# Fitting an antibody to a helical face of Immunity protein 53

The target was Immunity protein 53, or possibly one domain of it. Its site centred on a helix bearing hydrophobic and charged side chains, flanked by strands, loops and a second helix.

Target sequence: MDQALYSEVTLKYLIQNHIEFSENVDFKEDKSFECSVKSMSGNRFLWISTYDLEITIGFENSEKECDWHFHIGSSGGNNQHEELKELTKELNKILSNEQVFILENDKYIPFDKNERSAVKENKKLFVWGEI

Starting antibody Fv: VH: QVQLVQSGAEVKKPGASVKVSCRASGYNFKKYIISWVRQAPGQGLEWMGWIHPKSGISDYSQKLQGRVTMTTDTSTNTVYMELRTLQSDDTAVYYCARIPIPDPHRTPEEIMMVWGQGTTVTVSS VL: DVVMTQSPLSLPVTLGQPASISCRSSQSLLKAEGYNALNWFQQGPGQSPRRLIYKASDRDSGVPDRFSGSGSGTDFTLKISRVEAEDVGVYYCMQSIQLPLTFGGGTKVEIK

Predicted structure:
């Protein structure tokens, strides 16, 4: 799978399922792209990259400082359809306010809502629509 | 000042092809997708597909897959829509449009919607 | 595909009186950020569509304040508080939550 085709297939699938990513797509010389959407407050970006035949998803602030990122699947693009299904699953969790985050040291970190420790500490939990 | 200007009306026979141009001015052409929407006489609006001008990447409605091709010429800020194997039910006004997808923090430029003036394509038997 | 249903299909209105147009979607248009991906357009005779409302209730630049949008989820309303002669035309709702973009069937507003 070449980088240009990997990026094209990813972008078409992404726009088909999450149209909000159509408006901020930055293609690079290596034919990978980055795209993002802003959070409700505007202080975070949910971004996606296809660099090096790998889908990466994460949060950044306006200074390009990363809260977290996650690589979907393995590099090389051999199972892109499975990677896209996983991407959609993760994006749906975030964009439907199902994925929970905890704010630690000015970073929103994904939190497993079945984890009980943060509840005991009375730490505030956030969802995408509150960030 | 922001405009999408389309090529003129076309009369075609069934089986022919039509290529409609859409030239953008007054905004950053490469930054925003362009959609094509058509309207048959006395009917509503039907989305046909989109093109990303910088990358040339496009996708089309399922109904039109295989018959439509969208292309771009970044040197003239122009997109093209070509519809092949025309039939009488392809008679319509064809619009290009910048249809932004608003989010909470978009600027006025980012949410600006622009439609071309429309191109009438008549397919007569 | 998201199915958009408008009513009424035809709306004759006396000049200076209010008008109300309904739009329903086959699925929720409410985003996690708290806004709805619903747009309203006006198309005058022989003209291109013009957006009036986006995010269900936000007026586009240059749109008179007699136009207002309301609703959330699957049910939406466009209101014209006092219809003027230039308001004649066909009104469409459009969802922008997913592709393909889909439009309501239209509501023809005319002065009786």
């Amino acid at each position: 799978m070449d980088q240009a085709l990997y990026s094209e297939v990813t972008l078409k699938y992404l726009i088909q399922n999450h149209i909000e990513f159509s408006e901020n797509v930055d293609f690079k010389e290596d034919k990978s792209f980055e795209c993002s959407v802003k959070s409700m407050s505007g202080n975070r970006f949910l971004w996606i990259s296809t660099y090096d035949l790998e889908i990466t998803i994460g949060f950044e602030n306006s200074e390009k400082e990363c809260d977290w990122h996650f690589h979907i699947g393995s590099s090389g693009g051999n199972n892109q359809h499975e990677e896209l299904k996983e991407l959609t699953k993760e994006l749906n969790k975030i964009l439907s306010n199902e994925q929970v985050f905890i704010l630690e040291n000015d970073k929103y970190i994904p939190f497993d809502k079945n984890e009980r420790s943060a509840v005991k500490e009375n730490k505030k939990l956030f969802v995408w629509g509150e960030i | 000042q922001v405009q999408l200007v389309q090529s003129g009306a076309e009369v075609k026979k069934p089986g022919a092809s039509v290529k409609v141009s859409c030239r953008a001015s007054g905004y950053n052409f490469k930054k925003y997708i362009i959609s094509w929407v058509r309207q048959a006489p006395g009917q509503g609006l039907e989305w046909m597909g989109w093109i990303h001008p910088k990358s040339g990447i496009s996708d089309y409605s399922q109904k039109l897959q295989g018959r439509v091709t969208m292309t771009t010429d970044t040197s003239t800020n122009t997109v093209y829509m070509e519809l092949r194997t025309l039939q009488s039910d392809d008679t319509a006004v064809y619009y290009c449009a910048r249809i932004p997808i608003p989010d909470p923090h978009r600027t006025p430029e980012e949410i600006m919607m622009v439609w071309g003036q429309g191109t009438t394509v008549t397919v007569s038997s | 595909d998201v199915v958009m249903t408008q009513s009424p299909l035809s709306l004759p209105v006396t000049l200076g009186q209010p008008a109300s147009i309904s739009c329903r979607s086959s699925q929720s248009l409410l985003k996690a950020e708290g806004y709805n991906a619903l747009n309203w357009f006006q198309q005058g005779p022989g003209q291109s569509p013009r957006r009036l409302i986006y995010k269900a209730s936000d007026r586009d630049s240059g749109v008179p304040d007699r136009f207002s949008g309301s609703g959330s989820g699957t049910d939406f309303t466009l209101k014209i508080s006092r219809v003027e002669a230039e308001d004649v035309g066909v009104y469409y709702c459009m969802q922008s939550i997913q592709l393909p973009l889909t439009f309501g069937g239209g509501t023809k507003v005319e002065i009786k």

Residues are numbered sequentially along each chain, without an antibody numbering scheme. All structures and binding outcomes were estimated by computation, and none was measured.

## 1. Heavy-chain 57 and light-chain 33

The first variant changed heavy-chain I to L at position 57 and light-chain E to R at position 33. In CDR-H2, I57 had touched target E8, L11, K12 and F27; in CDR-L1, E33 had hydrogen-bonded to target W128.

The pair lowered predicted affinity, so the start remained the working design. L57 lost target K12, and R33 lay against W128 without the hydrogen bond. Either loss could have mattered.

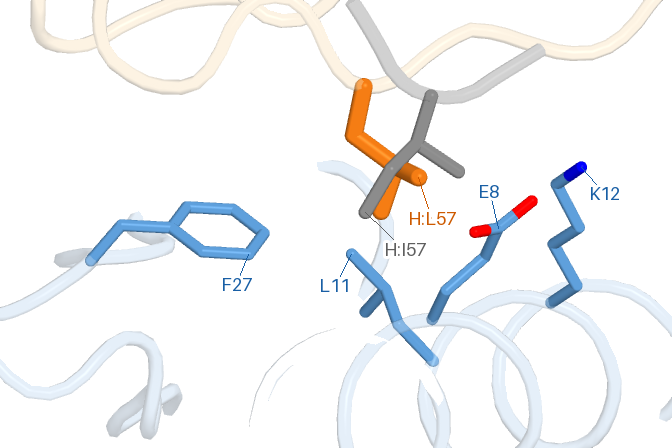
Heavy-chain I to L at position 57 near target E8, L11, K12 and F27, with old side chains gray, new ones orange and target residues blue in all close-ups. Here and below, any dashes link polar atoms that lie close in one sampled model; the description keeps to bonds found in a majority of the models.

## 2. Heavy-chain 101 and light-chain 98

Heavy-chain I to E at position 101 accompanied light-chain Q to M at position 98. In CDR-H3, I101 had rested on target I19, E20 and E23; in CDR-L3, Q98 had grazed target Q16 and I19.

According to the prediction, this variant held the target about equally well, and it was set aside. E101 lost I19 but gained a backbone hydrogen bond to E23, perhaps an even trade. M98 stayed peripheral.

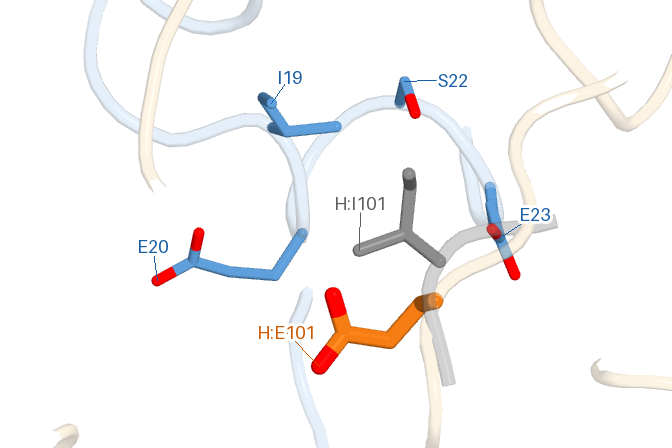
Heavy-chain I to E at position 101, beside target I19, E20, S22 and E23.

## 3. Heavy-chain 99 and 101

The mutations were heavy-chain I to V at positions 99 and 101. I99 had only brushed target E23, while I101 covered I19, E20 and E23.

With both made, the antibody was expected to bind better, and it became the working design. V99 met target I19, V101 retained E20, and heavy-chain K31, I33 and W50 gained contacts, although others were lost. The shorter side chains may together have let the helix settle differently.

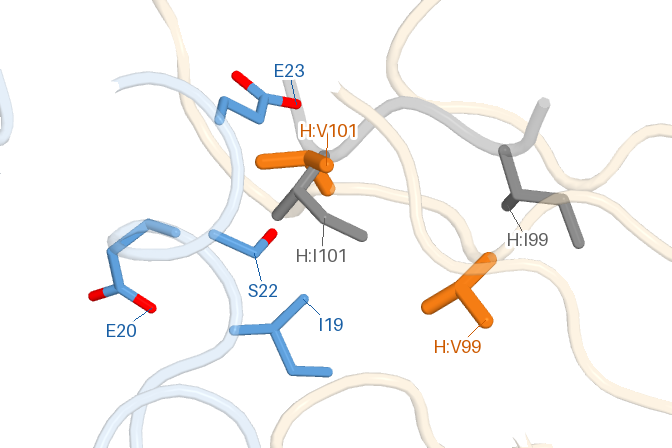
Heavy-chain I to V at positions 99 and 101, with target I19, E20, S22 and E23.

## 4. Heavy-chain 55 and 59

This variant combined heavy-chain S to T at position 55 with D to L at position 59. S55 had touched target F27; D59 had formed a salt bridge with target K12 and a hydrogen bond with Q16.

Predicted affinity fell, and both were discarded. T55 kept F27, but L59 merely lay against K12. Leucine can make neither of aspartate's polar bonds, a plausible but unisolated cause.

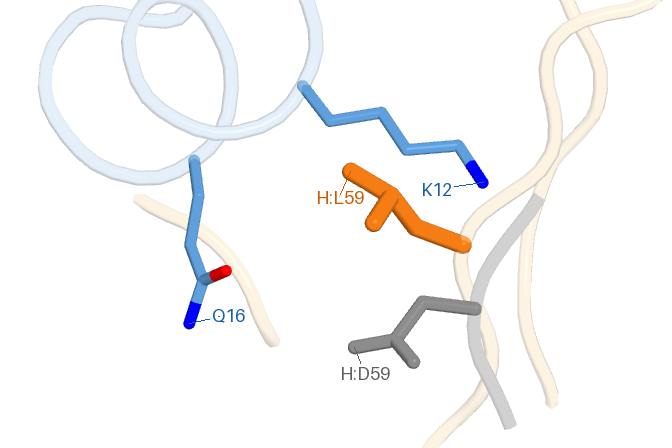
Heavy-chain D to L at position 59, beside target K12 and Q16.

## 5. Heavy-chain 33, 58 and 104

The heavy chain received I to M at position 33, S to G at position 58 and P to A at position 104. I33, in CDR-H1, had contacted target I15 and S22, the S58 backbone had bonded to target K12, and P104 had touched target M40.

The prediction made this variant far worse at holding the target, and it was dropped. It had no reliable bound arrangement, so neither contacts nor blame could be assigned.

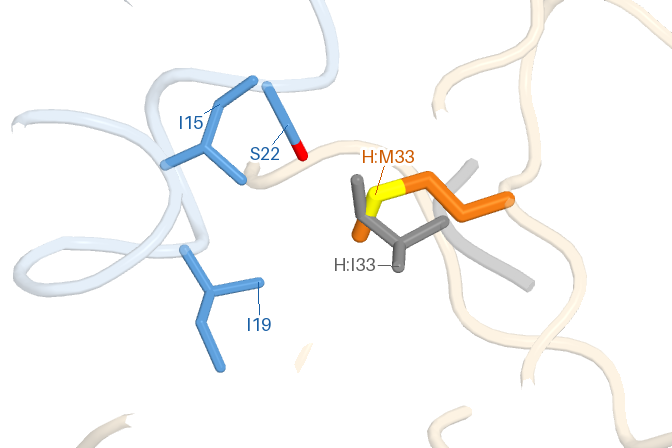
Heavy-chain I to M at position 33, laid onto the earlier design's pose, with target I15, I19 and S22.

## 6. Heavy-chain 33 and 59, light-chain 99

Heavy-chain I to Y at position 33 and D to K at position 59 joined light-chain L to F at position 99. I33 had touched target I15 and S22, D59 had bonded to K12 and Q16, and L99 had covered I15, Q16 and I19.

This combination was expected to bind far worse and was rejected. Its placement on the target was too uncertain to read. Crowding by Y33, or repulsion between K59 and target K12, might have contributed.

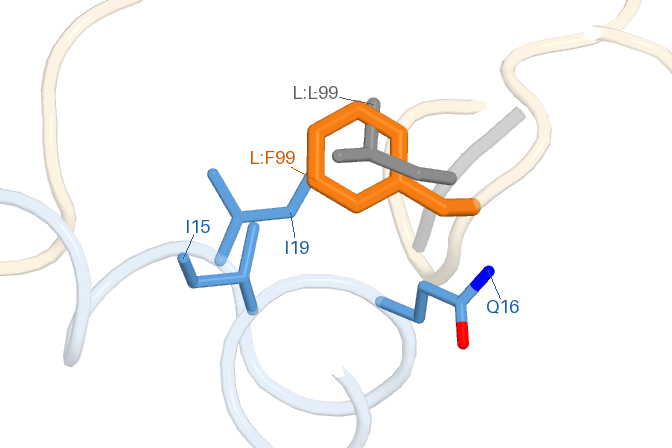
Light-chain L to F at position 99, laid onto the earlier design's pose, with target I15, Q16 and I19.

## 7. Light-chain 98

Light-chain Q to S at position 98 replaced a residue that had rested on target N17.

Predicted affinity stayed about the same, and Q98 was retained. Serine only skimmed target Q16, N17 and I19. Together with the earlier methionine, this suggested a tolerant edge position.

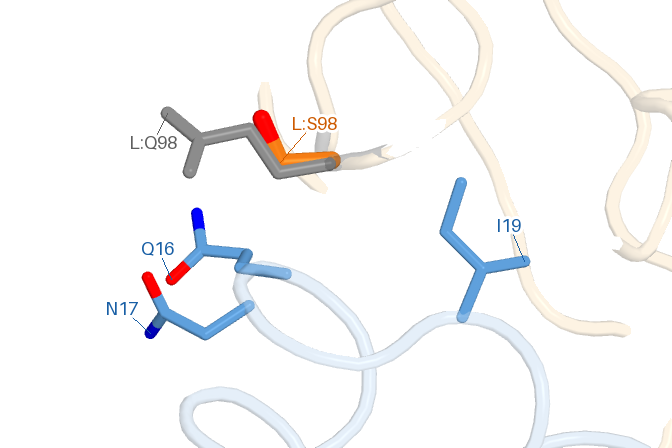
Light-chain Q to S at position 98, near target Q16, N17 and I19.

## 8. Heavy-chain 55

Heavy-chain S to L at position 55 enlarged a side chain facing target F27.

By the prediction, the antibody held on no better or worse, so S55 stayed. Leucine reached both V25 and F27, and heavy-chain K54 gained a salt bridge with target D26. Heavy-chain W50 lost target K12 and Q16, however, possibly cancelling those gains.

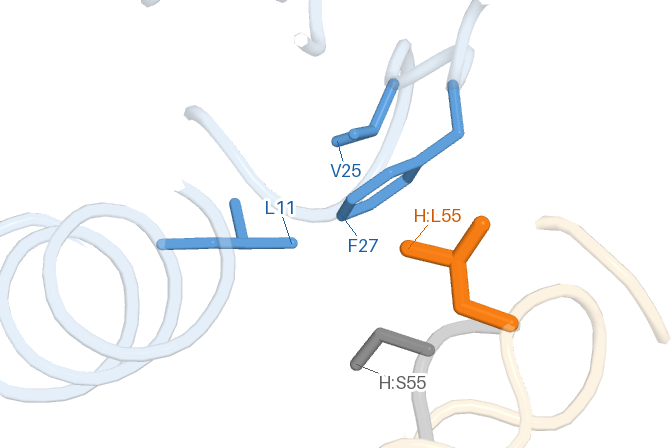
Heavy-chain S to L at position 55, with target L11, V25 and F27.

## 9. Heavy-chain 33

Heavy-chain I to M at position 33 was now made alone. The isoleucine had contacted target I15 and S22.

The variant was expected to bind far worse, and I33 was kept. Methionine touched the same residues, and although light-chain E33 now lay near the like-charged target E20, the contacts did not explain so large a drop. A compact, branched shape may have mattered here. This mutation could have sufficed to sink variant 5.

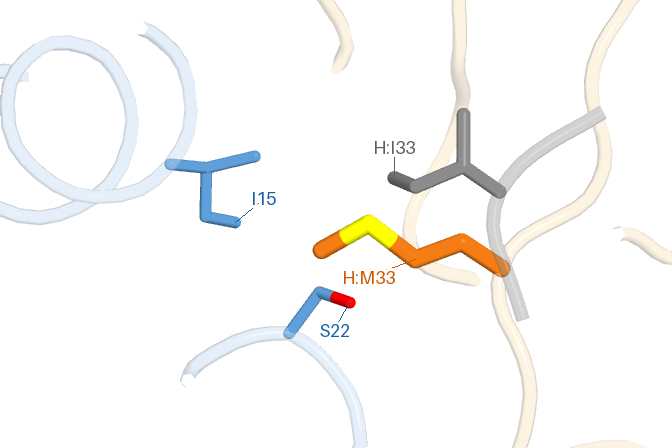
Heavy-chain I to M at position 33, against target I15 and S22.

## 10. Light-chain 33

Light-chain E to Q at position 33 removed a charge from a residue that had touched target M40 and hydrogen-bonded to W128.

This raised predicted affinity and entered the working design. Q33 hydrogen-bonded to target E20 and lay against L95, while light-chain A32 gained target N92. The likely advantage was that an amide can donate a hydrogen bond to a carboxylate that would repel glutamate.

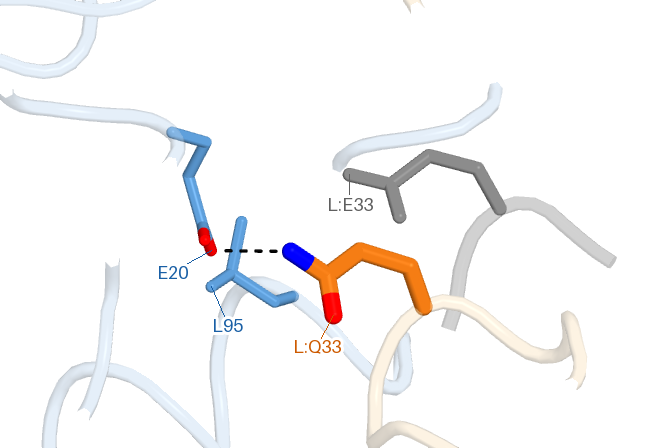
Light-chain E to Q at position 33, with the old binder laid onto the new pose, beside target E20 and L95.

## 11. Light-chain 99

Light-chain L to G at position 99 removed a side chain that had leaned on target Q16.

According to the prediction, the hold weakened, so leucine remained. Glycine made only a backbone-to-backbone hydrogen bond with Q16, which apparently could not replace side-chain packing.

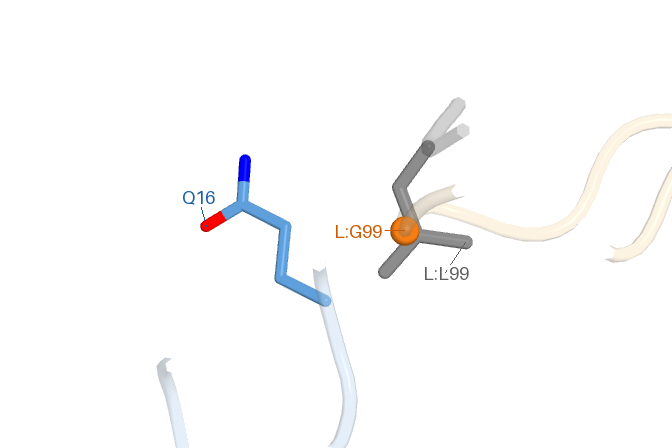
Light-chain L to G at position 99, beside target Q16.

## 12. Light-chain 32

Light-chain A to P at position 32 altered a contact with N92, L95 and S96 on the target's second helix.

The variant was expected to bind about equally well and was not adopted. Proline touched the same residues, and its backbone restraint brought no evident benefit.

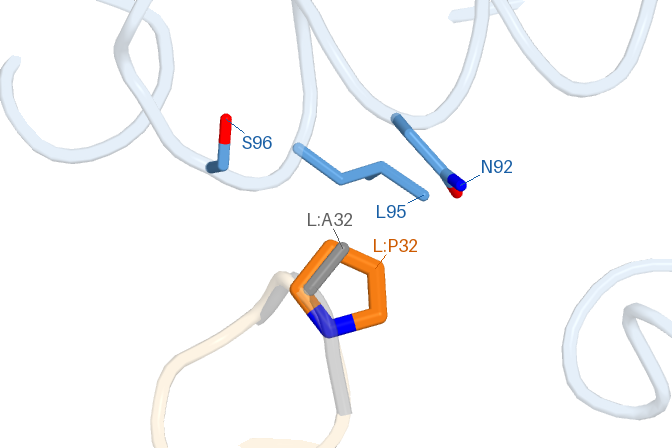
Light-chain A to P at position 32, facing target N92, L95 and S96.

## 13. Heavy-chain 106, light-chain 32 and 99

Heavy-chain R to K at position 106 came with light-chain A to P at position 32 and L to Y at position 99. R106 had formed a salt bridge with target E23, A32 had touched N92, L95 and S96, and L99 had touched Q16.

Predicted affinity rose, and all three entered the working design. K106 and P32 preserved their predecessors' contacts, while Y99 spanned target I15, Q16 and I19. Broader coverage by the aromatic ring was a plausible explanation, though tyrosine was never tested alone.

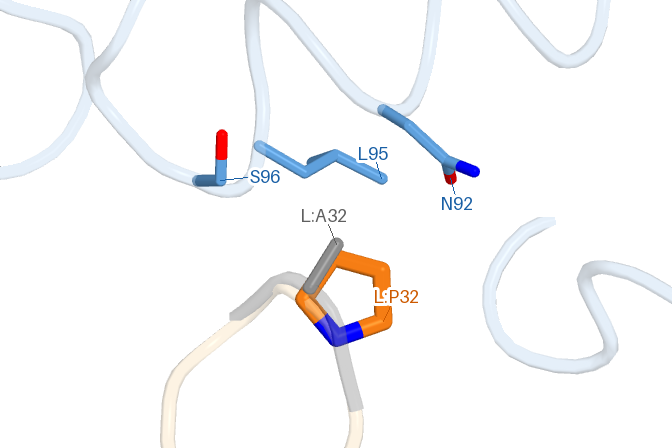
Light-chain A to P at position 32, with target N92, L95 and S96.

## 14. Light-chain 32

Light-chain P to A at position 32 reversed one of those mutations, where proline had touched target N92, L95 and S96.

The prediction showed an essentially unchanged hold, and P32 stayed. Alanine kept the same contacts, suggesting that the preceding gain came from K106, Y99 or both.

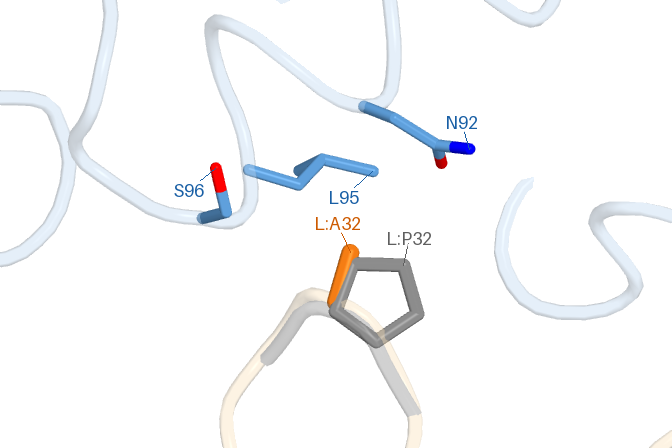
Light-chain P to A at position 32, beside target N92, L95 and S96.

## 15. Heavy-chain 32, 101 and 106

The heavy-chain mutations were Y to D at position 32, V to I at position 101 and K to R at position 106. All three old residues had engaged target E23: Y32 by packing, V101 by packing and a backbone hydrogen bond, and K106 by a salt bridge.

Binding was expected to be worse, and none was kept. R106 preserved the bridge, but D32 made no stable contact, I101 touched only target I19 and E20, and heavy-chain D103 approached the like-charged E23. A looser, more acidic setting for E23 may have been responsible.

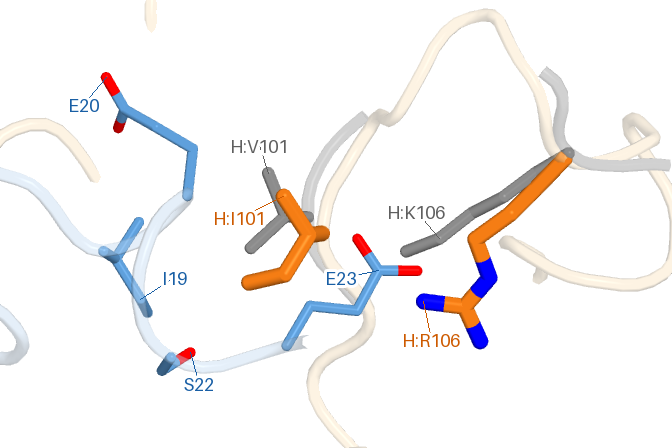
Heavy-chain V to I at position 101 and K to R at position 106, with target I19, E20, S22 and E23.

## 16. Heavy-chain 32 and 58, light-chain 32

Heavy-chain Y to Q at position 32 and S to G at position 58 accompanied light-chain P to N at position 32. Y32 had touched target E23, S58 had grazed K12, and P32 had met N92, L95 and S96.

These lowered predicted affinity and were discarded. Q32 kept E23 and the G58 backbone bonded to K12, but N32 lost N92. Heavy-chain I33 and H52 also lost target I15, hinting at poorer hydrophobic packing that could not be traced to one mutation.

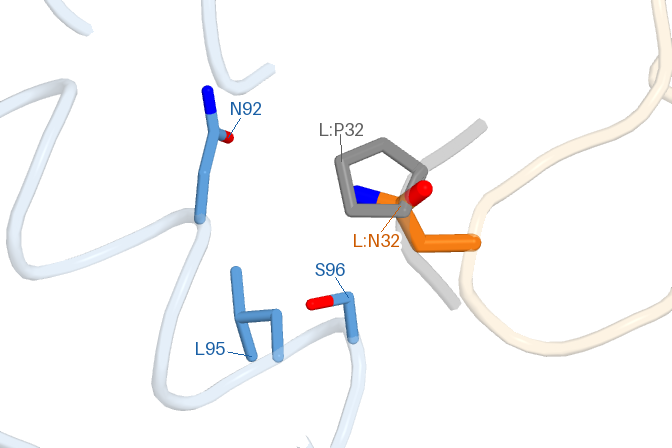
Light-chain P to N at position 32, near target N92, L95 and S96.

## 17. Heavy-chain 52 and 101

Heavy-chain H to M at position 52 was paired with V to W at position 101. H52 had touched target I15, S22 and V25 and hydrogen-bonded to the S22 backbone; V101 had covered I19, E20 and E23.

The prediction made this variant worse at holding the target, leaving the working design unchanged. M52 added target L11 but lost the hydrogen bond. W101 kept a backbone bond to E23 yet packed only on E20. Lost polar anchoring, excess bulk or both may have been the cost.

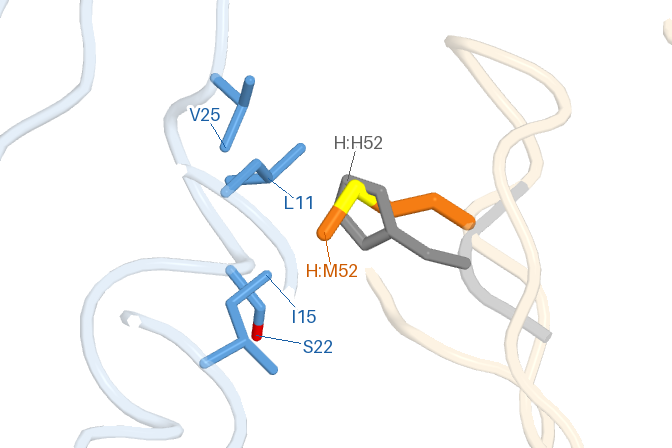
Heavy-chain H to M at position 52, with target L11, I15, S22 and V25.

## The resulting design and the target's preferences

Variant 13 was the best overall, with a confidently modelled interface and far better predicted binding than the start. It carried heavy-chain V99, V101 and K106, and light-chain P32, Q33 and Y99.

Final antibody Fv: VH: QVQLVQSGAEVKKPGASVKVSCRASGYNFKKYIISWVRQAPGQGLEWMGWIHPKSGISDYSQKLQGRVTMTTDTSTNTVYMELRTLQSDDTAVYYCARVPVPDPHKTPEEIMMVWGQGTTVTVSS VL: DVVMTQSPLSLPVTLGQPASISCRSSQSLLKPQGYNALNWFQQGPGQSPRRLIYKASDRDSGVPDRFSGSGSGTDFTLKISRVEAEDVGVYYCMQSIQYPLTFGGGTKVEIK

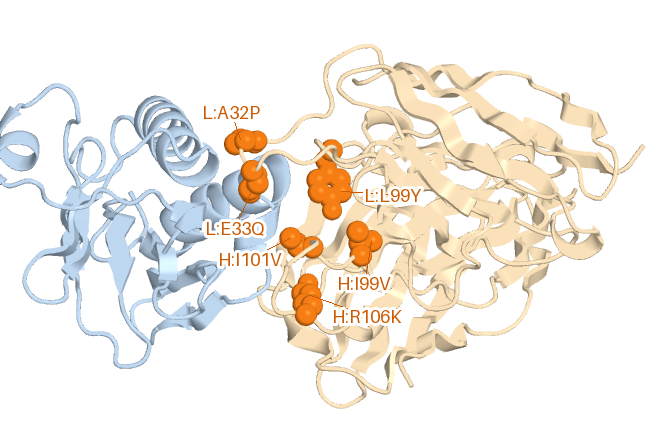
The whole final complex, with the target pale blue, the binder pale orange and side chains differing from the start as orange spheres.

The predictions favored close packing around target I15 and I19. Heavy-chain 33 suited isoleucine, heavy-chain 99 and 101 suited valines introduced together, and light-chain 99 needed a substantial side chain, with tyrosine in the best design.

They also favored complementary polar partners: heavy-chain D59 for target K12 and Q16, heavy-chain H52 for the S22 backbone, a basic heavy-chain 106 beside Y32 for target E23, and light-chain K31 and neutral Q33 for target E20. Of these, only Q33 was supported by a single-mutation comparison.

Heavy-chain 55, light-chain 98 and the choice of alanine or proline at light-chain 32 offered latitude. The predictions most clearly disfavored methionine at heavy-chain 33, glycine at light-chain 99 and glutamate rather than glutamine at light-chain 33. With less certainty, they warned against tryptophan at heavy-chain 101 and against giving up the polar bonds at heavy-chain 52 and 59.